# A two-helix minibinder against a Planctomycetota methyltransferase domain

The surface covered by this binder combines aromatic side chains on short helical stretches with loops that expose backbone groups and charges. It belongs to a methyltransferase domain-containing protein from Planctomycetota, and the binder is a 73-residue pair of helices. All structures and outcomes described here come from computation, not from experiment.

Target: MNGPEIVGDYLHKEYPKQFAKTEFWKQIKRTVNGEPVSDQDIDLIVKQIISQLDLQPNDHLLDLGCGNGALASRLFSQCKQYTGVDFSEYLLSVAEEYFCPRDGIRYIQSDIRQTQNFVSAATSANKVLIYGCIGYLHRHEVKMLLHDLKTALCGLSTILIGNVADESRAGEFFRARSVNDYLLDDPSSPIGVWWEQAEWKKIGDELGFQTTCVSMRDDFYGSRYRYDVVFENNHAPKSVG

Starting binder: MSEEEMKEELLKIYKEFQKEFKEMYKVLSELRKEAEGMSGKSREKMEERIEEMFEIVDYRELQLEHLMKKILQ

The two are predicted to dock like this:
């Protein structure tokens, strides 16, 4: 073996590369039982996002943790501007190559916890999406992110945090998988932090948001253990364009 | 053994497990198709066991993958 650094780089840079560039769902582990989530389930995710964010033609959507842009591409016709943020150089290279079809679509490489690194490029954003990644932030980091977004985005109307692991369902989830030793408050665990739905209301009240937790349809693959959270800014126009 | 050599060995083991997980999913998918040819209570029981195994395998793959990311950065 001639390259130890090549081996280390393999895992950090090569995990998504083990799949073809067009296997977008596998690259970001949006799979069930080793196969990409069905087109029907993706469509349910997209419909929920459009509905809960109340996406309008003149919206600027800020997508935190956008990965390779595959999910986002289903939203481009529903808004005027889109800014995707992800820390993965490789996934963003896929996004730039396959999911950047027009002016108004932009991608920024940044850690979403470092809001100063991306908000100046998206100050007109009025809708925020955080889908499938919130569990990898500590609770205090989540609260700080929400505070910073509200402060920096003067037109902010709605934030959707999607696919949150429901702490009230964790026992059932791990029992079904024969797991007895699990952590619910560890962003470095395989699923990350699990949240009780009531915790979000407390955060929303402290930050000046109206907070709603919403479920997917019962036949959605994640509905048993996951839910979405919607934060509405109390003083923002309802249909900001 | 150097830290670099240990990481190389761990990667080899990880790649072997990836192949094994793919094979497990393949076998479970085949069993799911066979269950479609059954009827009544026997089908229900078989489908339930197959889905339980899918859940176990899926989570174990996630655990290993996550551990590898933590060890190797």
């Amino acid at each position: 073996m001639n390259g130890p650094e090549i081996v280390g780089d393999y895992l950090h840079k090569e995990y998504p590369k083990q799949f073809a560039k067009t296997e977008f769902w596998k690259q970001i582990k949006r799979t069930v039982n080793g196969e990409p989530v069905s087109d029907q389930d993706i469509d349910l995710i997209v419909k929920q996002i459009i509905s809960q964010l109340d996406l309008q033609p003149n919206d600027h959507l800020l997508d935190l943790g956008c990965g390779n842009g595959a999910l986002a591409s289903r939203l481009f016709s529903q808004c005027k501007q889109y800014t995707g943020v992800d820390f993965s150089e490789y996934l963003l290279s896929v996004a730039e190559e396959y999911f950047c079809p027009r002016d108004g679509i932009r991608y920024i490489q940044s850690d979403i916890r470092q809001t100063q690194n991306f908000v100046s490029a998206a100050t007109s954003a009025n809708k925020v999406l955080i889908y499938g990644c919130i569990g990898y932030l500590h609770r205090h980091e989540v609260k700080m992110l929400l505070h910073d977004l509200k402060t920096a985005l003067c037109g902010l109307s709605t934030i959707l945090i999607g696919n949150v692991a429901d702490e009230s369902r964790a026992g059932e989830f791990f029992r079904a998988r024969s797991v007895n030793d699990y952590l619910l408050d560890d962003p470095s665990s395989p699923i990350g932090v699990w949240w009780e739905q009531a915790e979000w209301k407390k955060i929303g009240d402290e930050l000046g948001f109206q907070t709603t937790c919403v479920s997917m349809r019962d036949d959605f693959y994640g509905s048993r253990y996951r839910y979405d959270v919607v934060f509405e800014n109390n003083h923002a126009p309802k249909s900001v364009g | 053994m150097s830290e670099e050599e240990m990481k190389e060995e761990l990667l080899k083991i990880y790649k072997e497990f990836q192949k094994e997980f793919k094979e497990m999913y393949k076998v479970l998918s085949e069993l799911r198709k066979e269950a479609e040819g059954m009827s009544g209570k026997s089908r229900e029981k078989m489908e339930e066991r197959i889905e339980e195994m899918f859940e176990i395998v899926d989570y174990r793959e996630l655990q290993l993958e996550h551990l590898m990311k933590k060890i190797l950065q």

At the start, binder helix 1 runs past target Y10, L11, Q18 and N33. Helix 2 sets Y59 among target F173, F174, R177, V179 and I191, then passes P190 and K29. Each variant is built on, and compared with, the running best.

## Y14S

Introduced into the binder, Y14S gives a predicted affinity that is conserved. The helix 1 tyrosine rests against target L11, whereas the small serine finds no steady partner. The ring appears dispensable, and the starting design remains the running best.

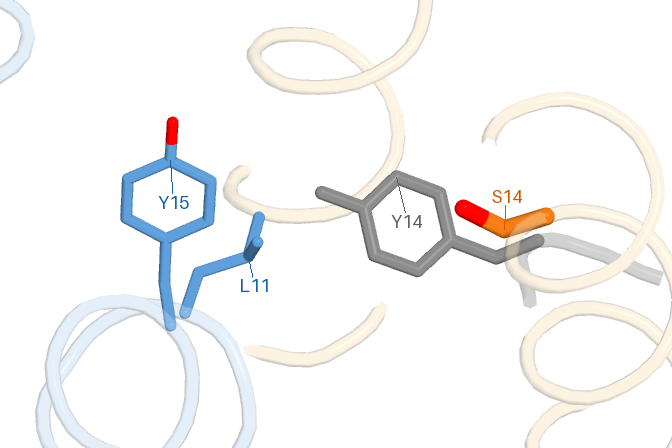
Y14S beside target L11 and Y15, with the old side chain gray, the new one orange and target residues blue. The close-ups each come from a single predicted structure, whose polar contacts are dashed; the text goes by what most predictions agree on, which may be fewer bonds.

## Q73S

With Q73S, predicted affinity will probably stay put. The binder's terminal glutamine lies against target H12, while serine only grazes G8. Little seems to depend on that packing, and the change is set aside.

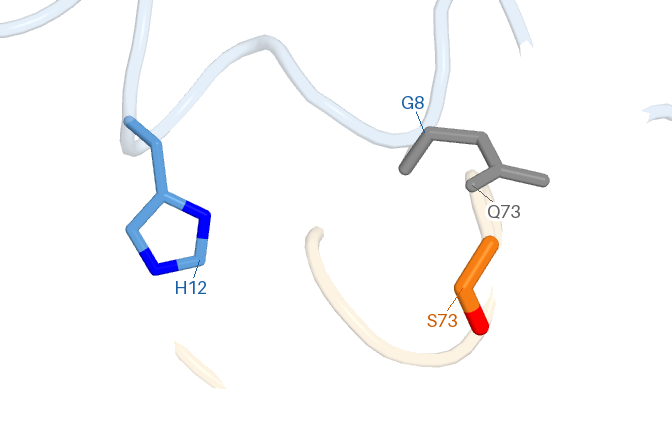
Q73S with target G8 and H12.

## H66E

The H66E variant should, by prediction, bind as well as the running best. The helix 2 histidine hydrogen-bonds to the backbone of target S188 and S189. Glutamate loses those bonds but still lies against S189 and P190, which may be enough at this loop. Histidine stays.

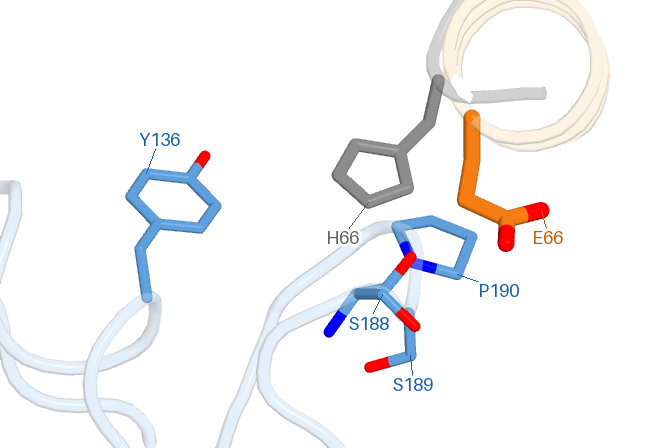
H66E with target Y136, S188, S189 and P190.

## K69N

K69N gives an improved predicted affinity. Near the end of helix 2, lysine only brushes target L11 and H12. Asparagine packs against L11 and hydrogen-bonds to the backbone of Y10 and L11. A short amide can both donate and accept hydrogen bonds, which plausibly suits exposed backbone better than a long, flexible amine does. This variant becomes the running best.

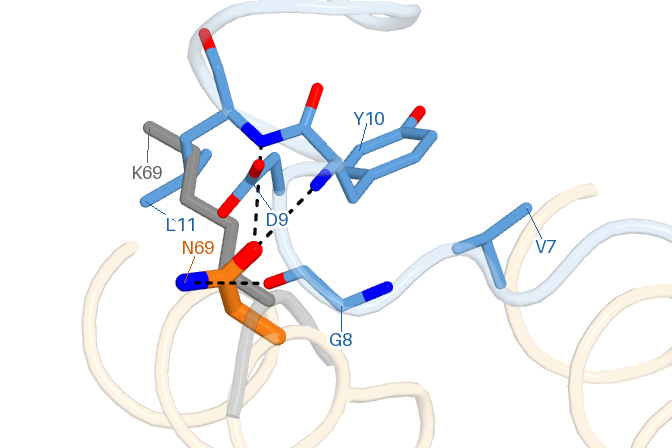
K69N beside target V7 through L11.

## K70L

After K70L, affinity is expected to hold steady. The binder's lysine makes only glancing contact with target S188, and leucine has no lasting partner. With little lost or gained at this position, lysine is retained.

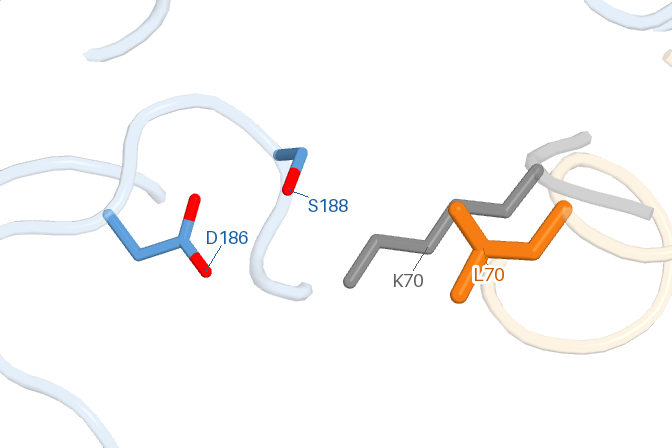
K70L with target D186 and S188.

## R60Y

The R60Y variant is predicted to bind less tightly than the running best. From helix 2, arginine hydrogen-bonds to the backbone of target S178. Tyrosine makes no steady contact, and neighboring binder Y59 loses its packing against target P190. The rigid ring probably cannot reproduce arginine's reach as a donor, so arginine stays.

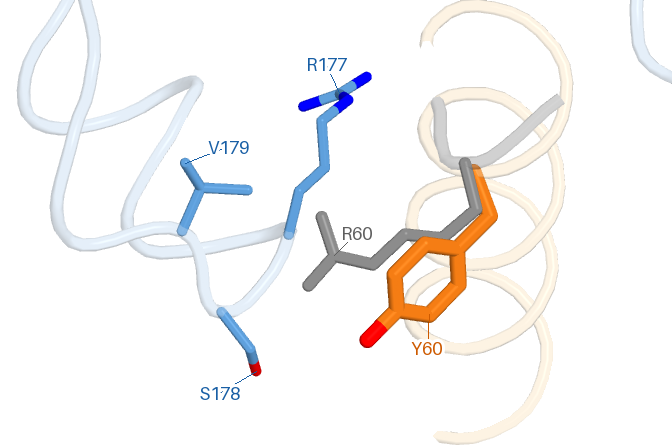
R60Y with target R177, S178 and V179.

## Y59K

Y59K severely compromises predicted affinity. The binder's tyrosine nestles among target F173, F174, R177, V179, P190 and I191. The lysine variant cannot be placed reliably on the target, so its contacts are unknown. A likely cause is that lysine removes a broad ring from a largely nonpolar pocket and brings a positive charge near R177. The change is discarded.

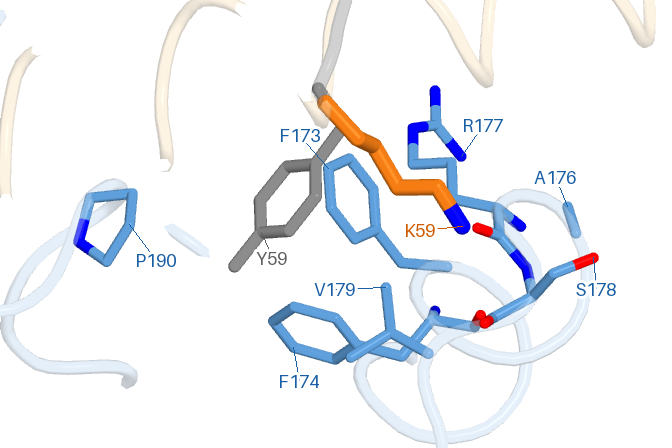
Y59K, laid onto the earlier design's pose, with target F173, F174, A176 through V179 and P190.

## Y14V

With Y14V, modelled affinity is essentially unchanged. In the running best, the binder's tyrosine leans on target Y10. Valine gives up that contact, while binder M68 picks up packing against Y10. As with serine, losing the ring seems to cost little. The running best stands.

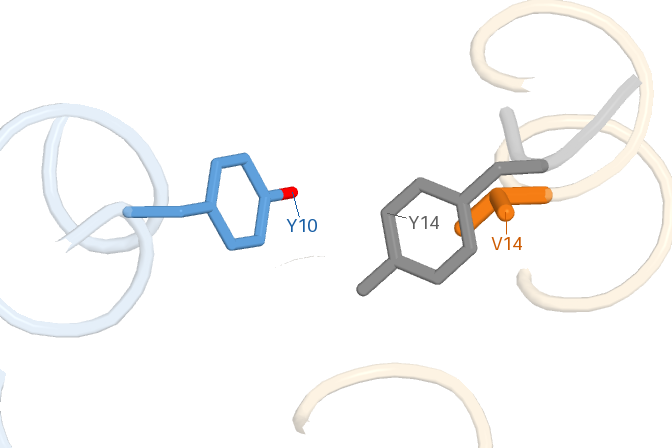
Y14V with target Y10.

## Y25V+E51S+R60E

This variant is expected to bind far less tightly than the running best. Before the changes, binder Y25 covers target N33 and G34, E51 skims N33, and R60 bonds to the S178 backbone. Afterward, no trustworthy arrangement of the complex emerges. Valine offers less surface than tyrosine, and glutamate cannot donate arginine's hydrogen bond, but the loss cannot be assigned to any one change. None is kept.

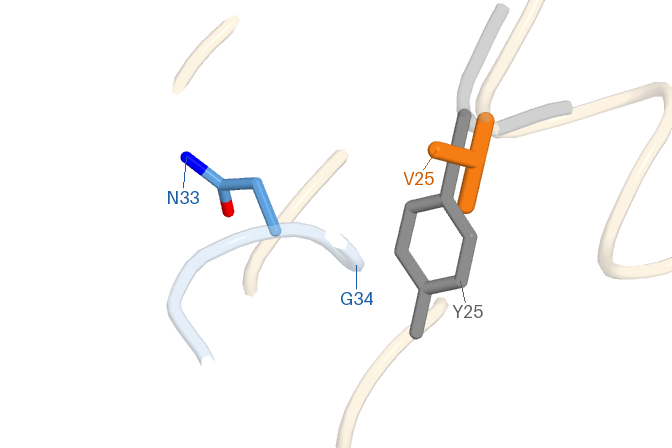
Y25V with target N33 and G34.

## Q18Y+Y25N+R60Q

Together, Q18Y+Y25N+R60Q give a sharply reduced predicted affinity. Binder Q18 has only light contact with target Y10, Y15 and Q18, while binder Y25 and R60 hold the loop contacts just described. Again the complex has no dependable model. Both this variant and the previous one replace Y25 and R60, which casts suspicion on that pair without clearing the other changes. The variant is dropped.

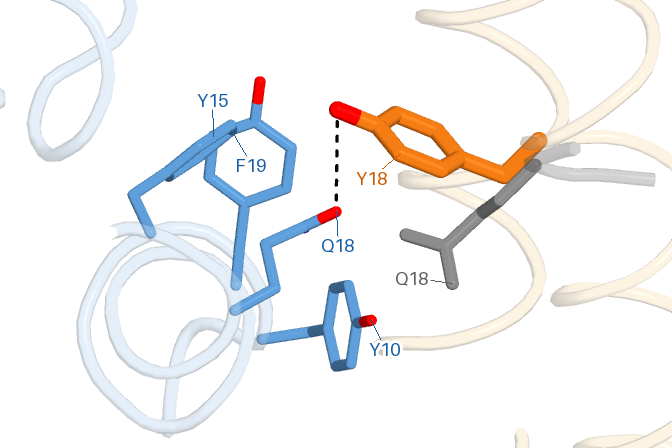
Q18Y with target Y10, Y15, Q18 and F19.

## E65L

With E65L, predicted affinity rises. The helix 2 glutamate forms a salt bridge with target K29. Leucine trades it for packing against Y10, L11, Y15 and K29. Elsewhere, binder D58 gains a hydrogen bond to the target N33 backbone, binder L11 meets target Y10, and binder Q63 meets P190.

Although a nearby lysine might seem to call for an acid, much of its side chain is hydrocarbon, and its neighbors here are aromatic or aliphatic. Covering that patch apparently outweighs the ion pair. This variant becomes the running best.

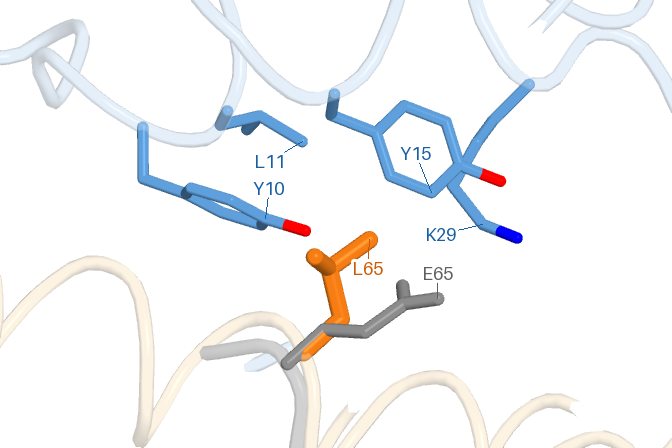
E65L with target Y10, L11, Y15 and K29.

## K15I+F54L+L65F

This variant should, by prediction, bind less tightly than the running best. Binder position 15 has no steady partner with either side chain, and position 54 touches target N33 with both. F65 keeps target L11, Y15 and K29 but loses Y10. Binder E61 gains a salt bridge to K29, while the hydrogen bond between binder Q18 and target Q18 disappears. The flat ring may fit less well than leucine, although the other changes could contribute. L65 stays, as do K15 and F54.

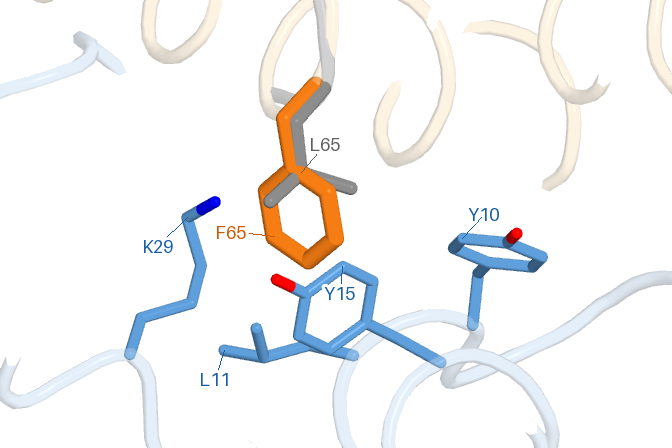
L65F with target Y10, L11, Y15 and K29.

## L65V

L65V gives a predicted affinity that is heavily compromised. Valine still touches target L11 and Y15 but no longer reaches Y10 or K29. Binder L11 also loses target Y10, and binder D58 loses its bond to the N33 backbone. Nonpolar character alone is evidently insufficient: valine is probably too short to span the patch, and it is also less favorable in a helix. Leucine is retained.

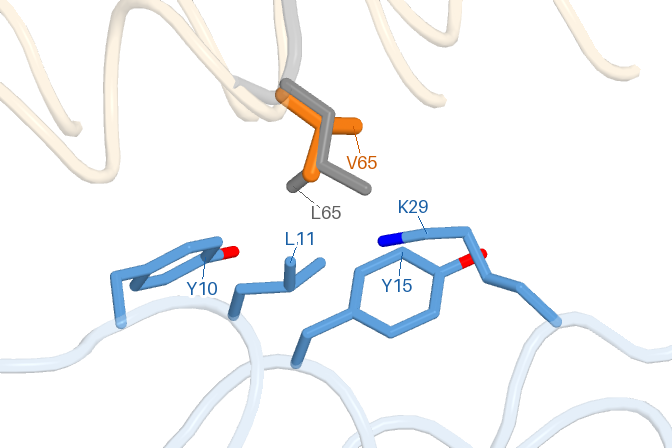
L65V with target Y10, L11, Y15 and K29.

## Q63E+L72M+Q73N

After Q63E+L72M+Q73N, affinity is expected to stay about the same. Binder positions 63 and 72 keep their packing against target P190 and Y10, respectively. Where Q73 only grazes target G8, N73 lies against G8 and D9 and hydrogen-bonds to the backbone of D9 and Y10. The contacts do not explain why these additions bring no clear gain. The running best is unchanged.

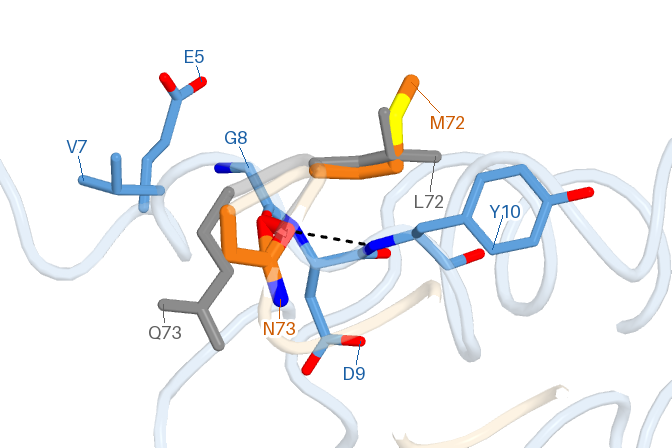
Q73N and L72M with target E5 and V7 through Y10.

## S29R+Q63E+Q73N

This variant is predicted to bind more tightly than the running best. On helix 1, serine has no steady partner, whereas arginine reaches target E35 and forms a salt bridge. Binder E63 stays against P190, and N73 bonds to the target backbone at G8, D9 and Y10.

The previous variant shares Q63E and Q73N without improving, which points toward the new charge pair. However, that variant also carries L72M, and S29R is never tested alone, so the credit remains uncertain. All three changes enter the running best.

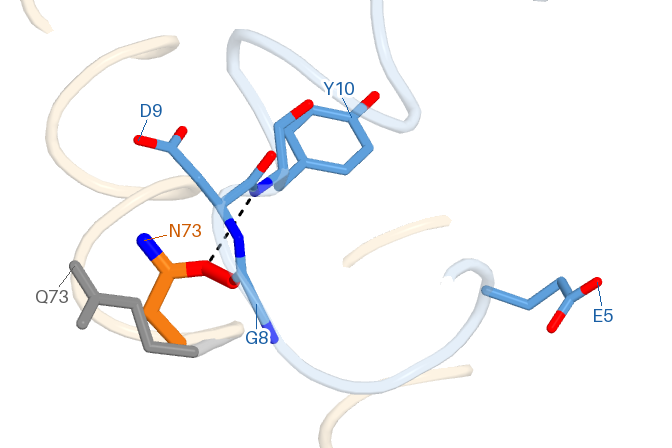
Q73N with target E5, G8, D9 and Y10.

## E48K+E55D+L72M

These changes leave predicted affinity conserved. Binder position 48 has no steady target contact before or after, and M72 lies against target Y10 as leucine does. Binder E55 packs against target R177 and pairs with R224; the shorter aspartate keeps the packing and pairs with R177 instead. One salt bridge seems to substitute for the other. The variant is not adopted.

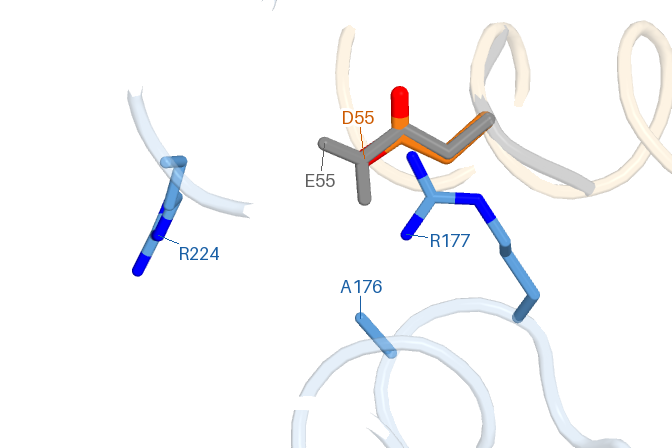
E55D with target A176, R177 and R224.

## I13L+E55D+M68L

With I13L+E55D+M68L, modelled affinity again stays put. Binder position 13 remains without a steady partner, and D55 makes the same switch from target R224 to R177. Binder L68 gains contact with target Y10 as binder Y14 loses it, perhaps an even exchange. The running best stands.

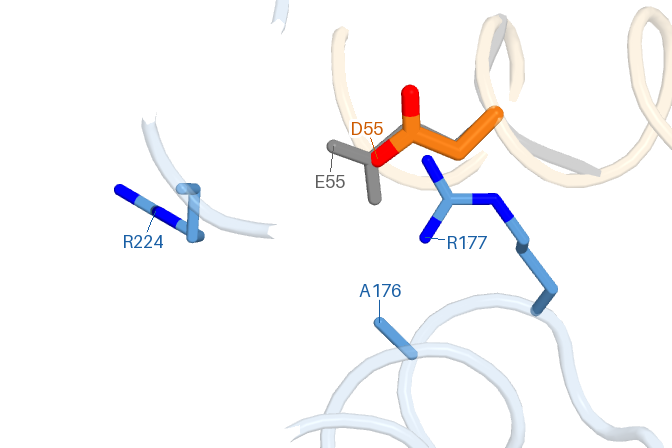
E55D among target A176, R177 and R224.

## The resulting design

The best design overall carries S29R+Q63E+E65L+K69N+Q73N. It is predicted to bind far more tightly than the starting design, and its interface is modelled with confidence.

Final binder: MSEEEMKEELLKIYKEFQKEFKEMYKVLRELRKEAEGMSGKSREKMEERIEEMFEIVDYRELELLHLMNKILN

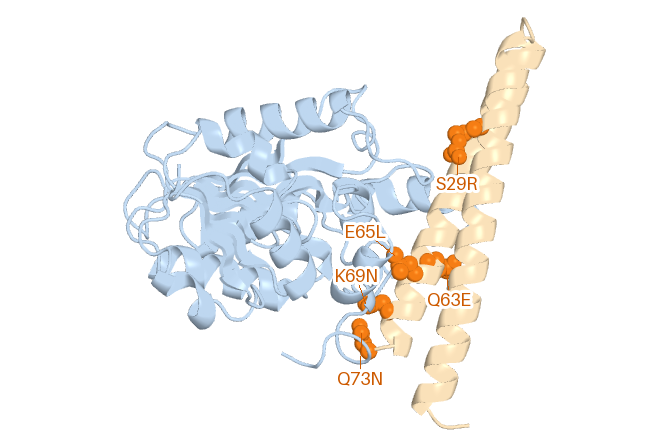
The final complex, with the target pale blue, the binder pale orange and side chains that differ from the start as orange spheres.

## What this target wants from a binder

The predictions favor two nonpolar anchors on helix 2: tyrosine at binder position 59, in the pocket around target F173 and F174, and leucine at 65, spanning target Y10, L11, Y15 and K29. They also favor side chains that bond to exposed backbone, namely asparagine at 69 for target Y10 and L11, and arginine at 60 for S178.

Binder R29, facing target E35, is favored in combination with E63 and N73. Either acid appears acceptable at 55, beside the target's arginines. Binder positions 14, 66, 70 and 73 tolerate the substitutions tested.

The predictions argue against lysine at 59, valine at 65 and tyrosine at 60. Phenylalanine at 65 and replacement of Y25 also warrant caution, although that evidence comes only from combined changes.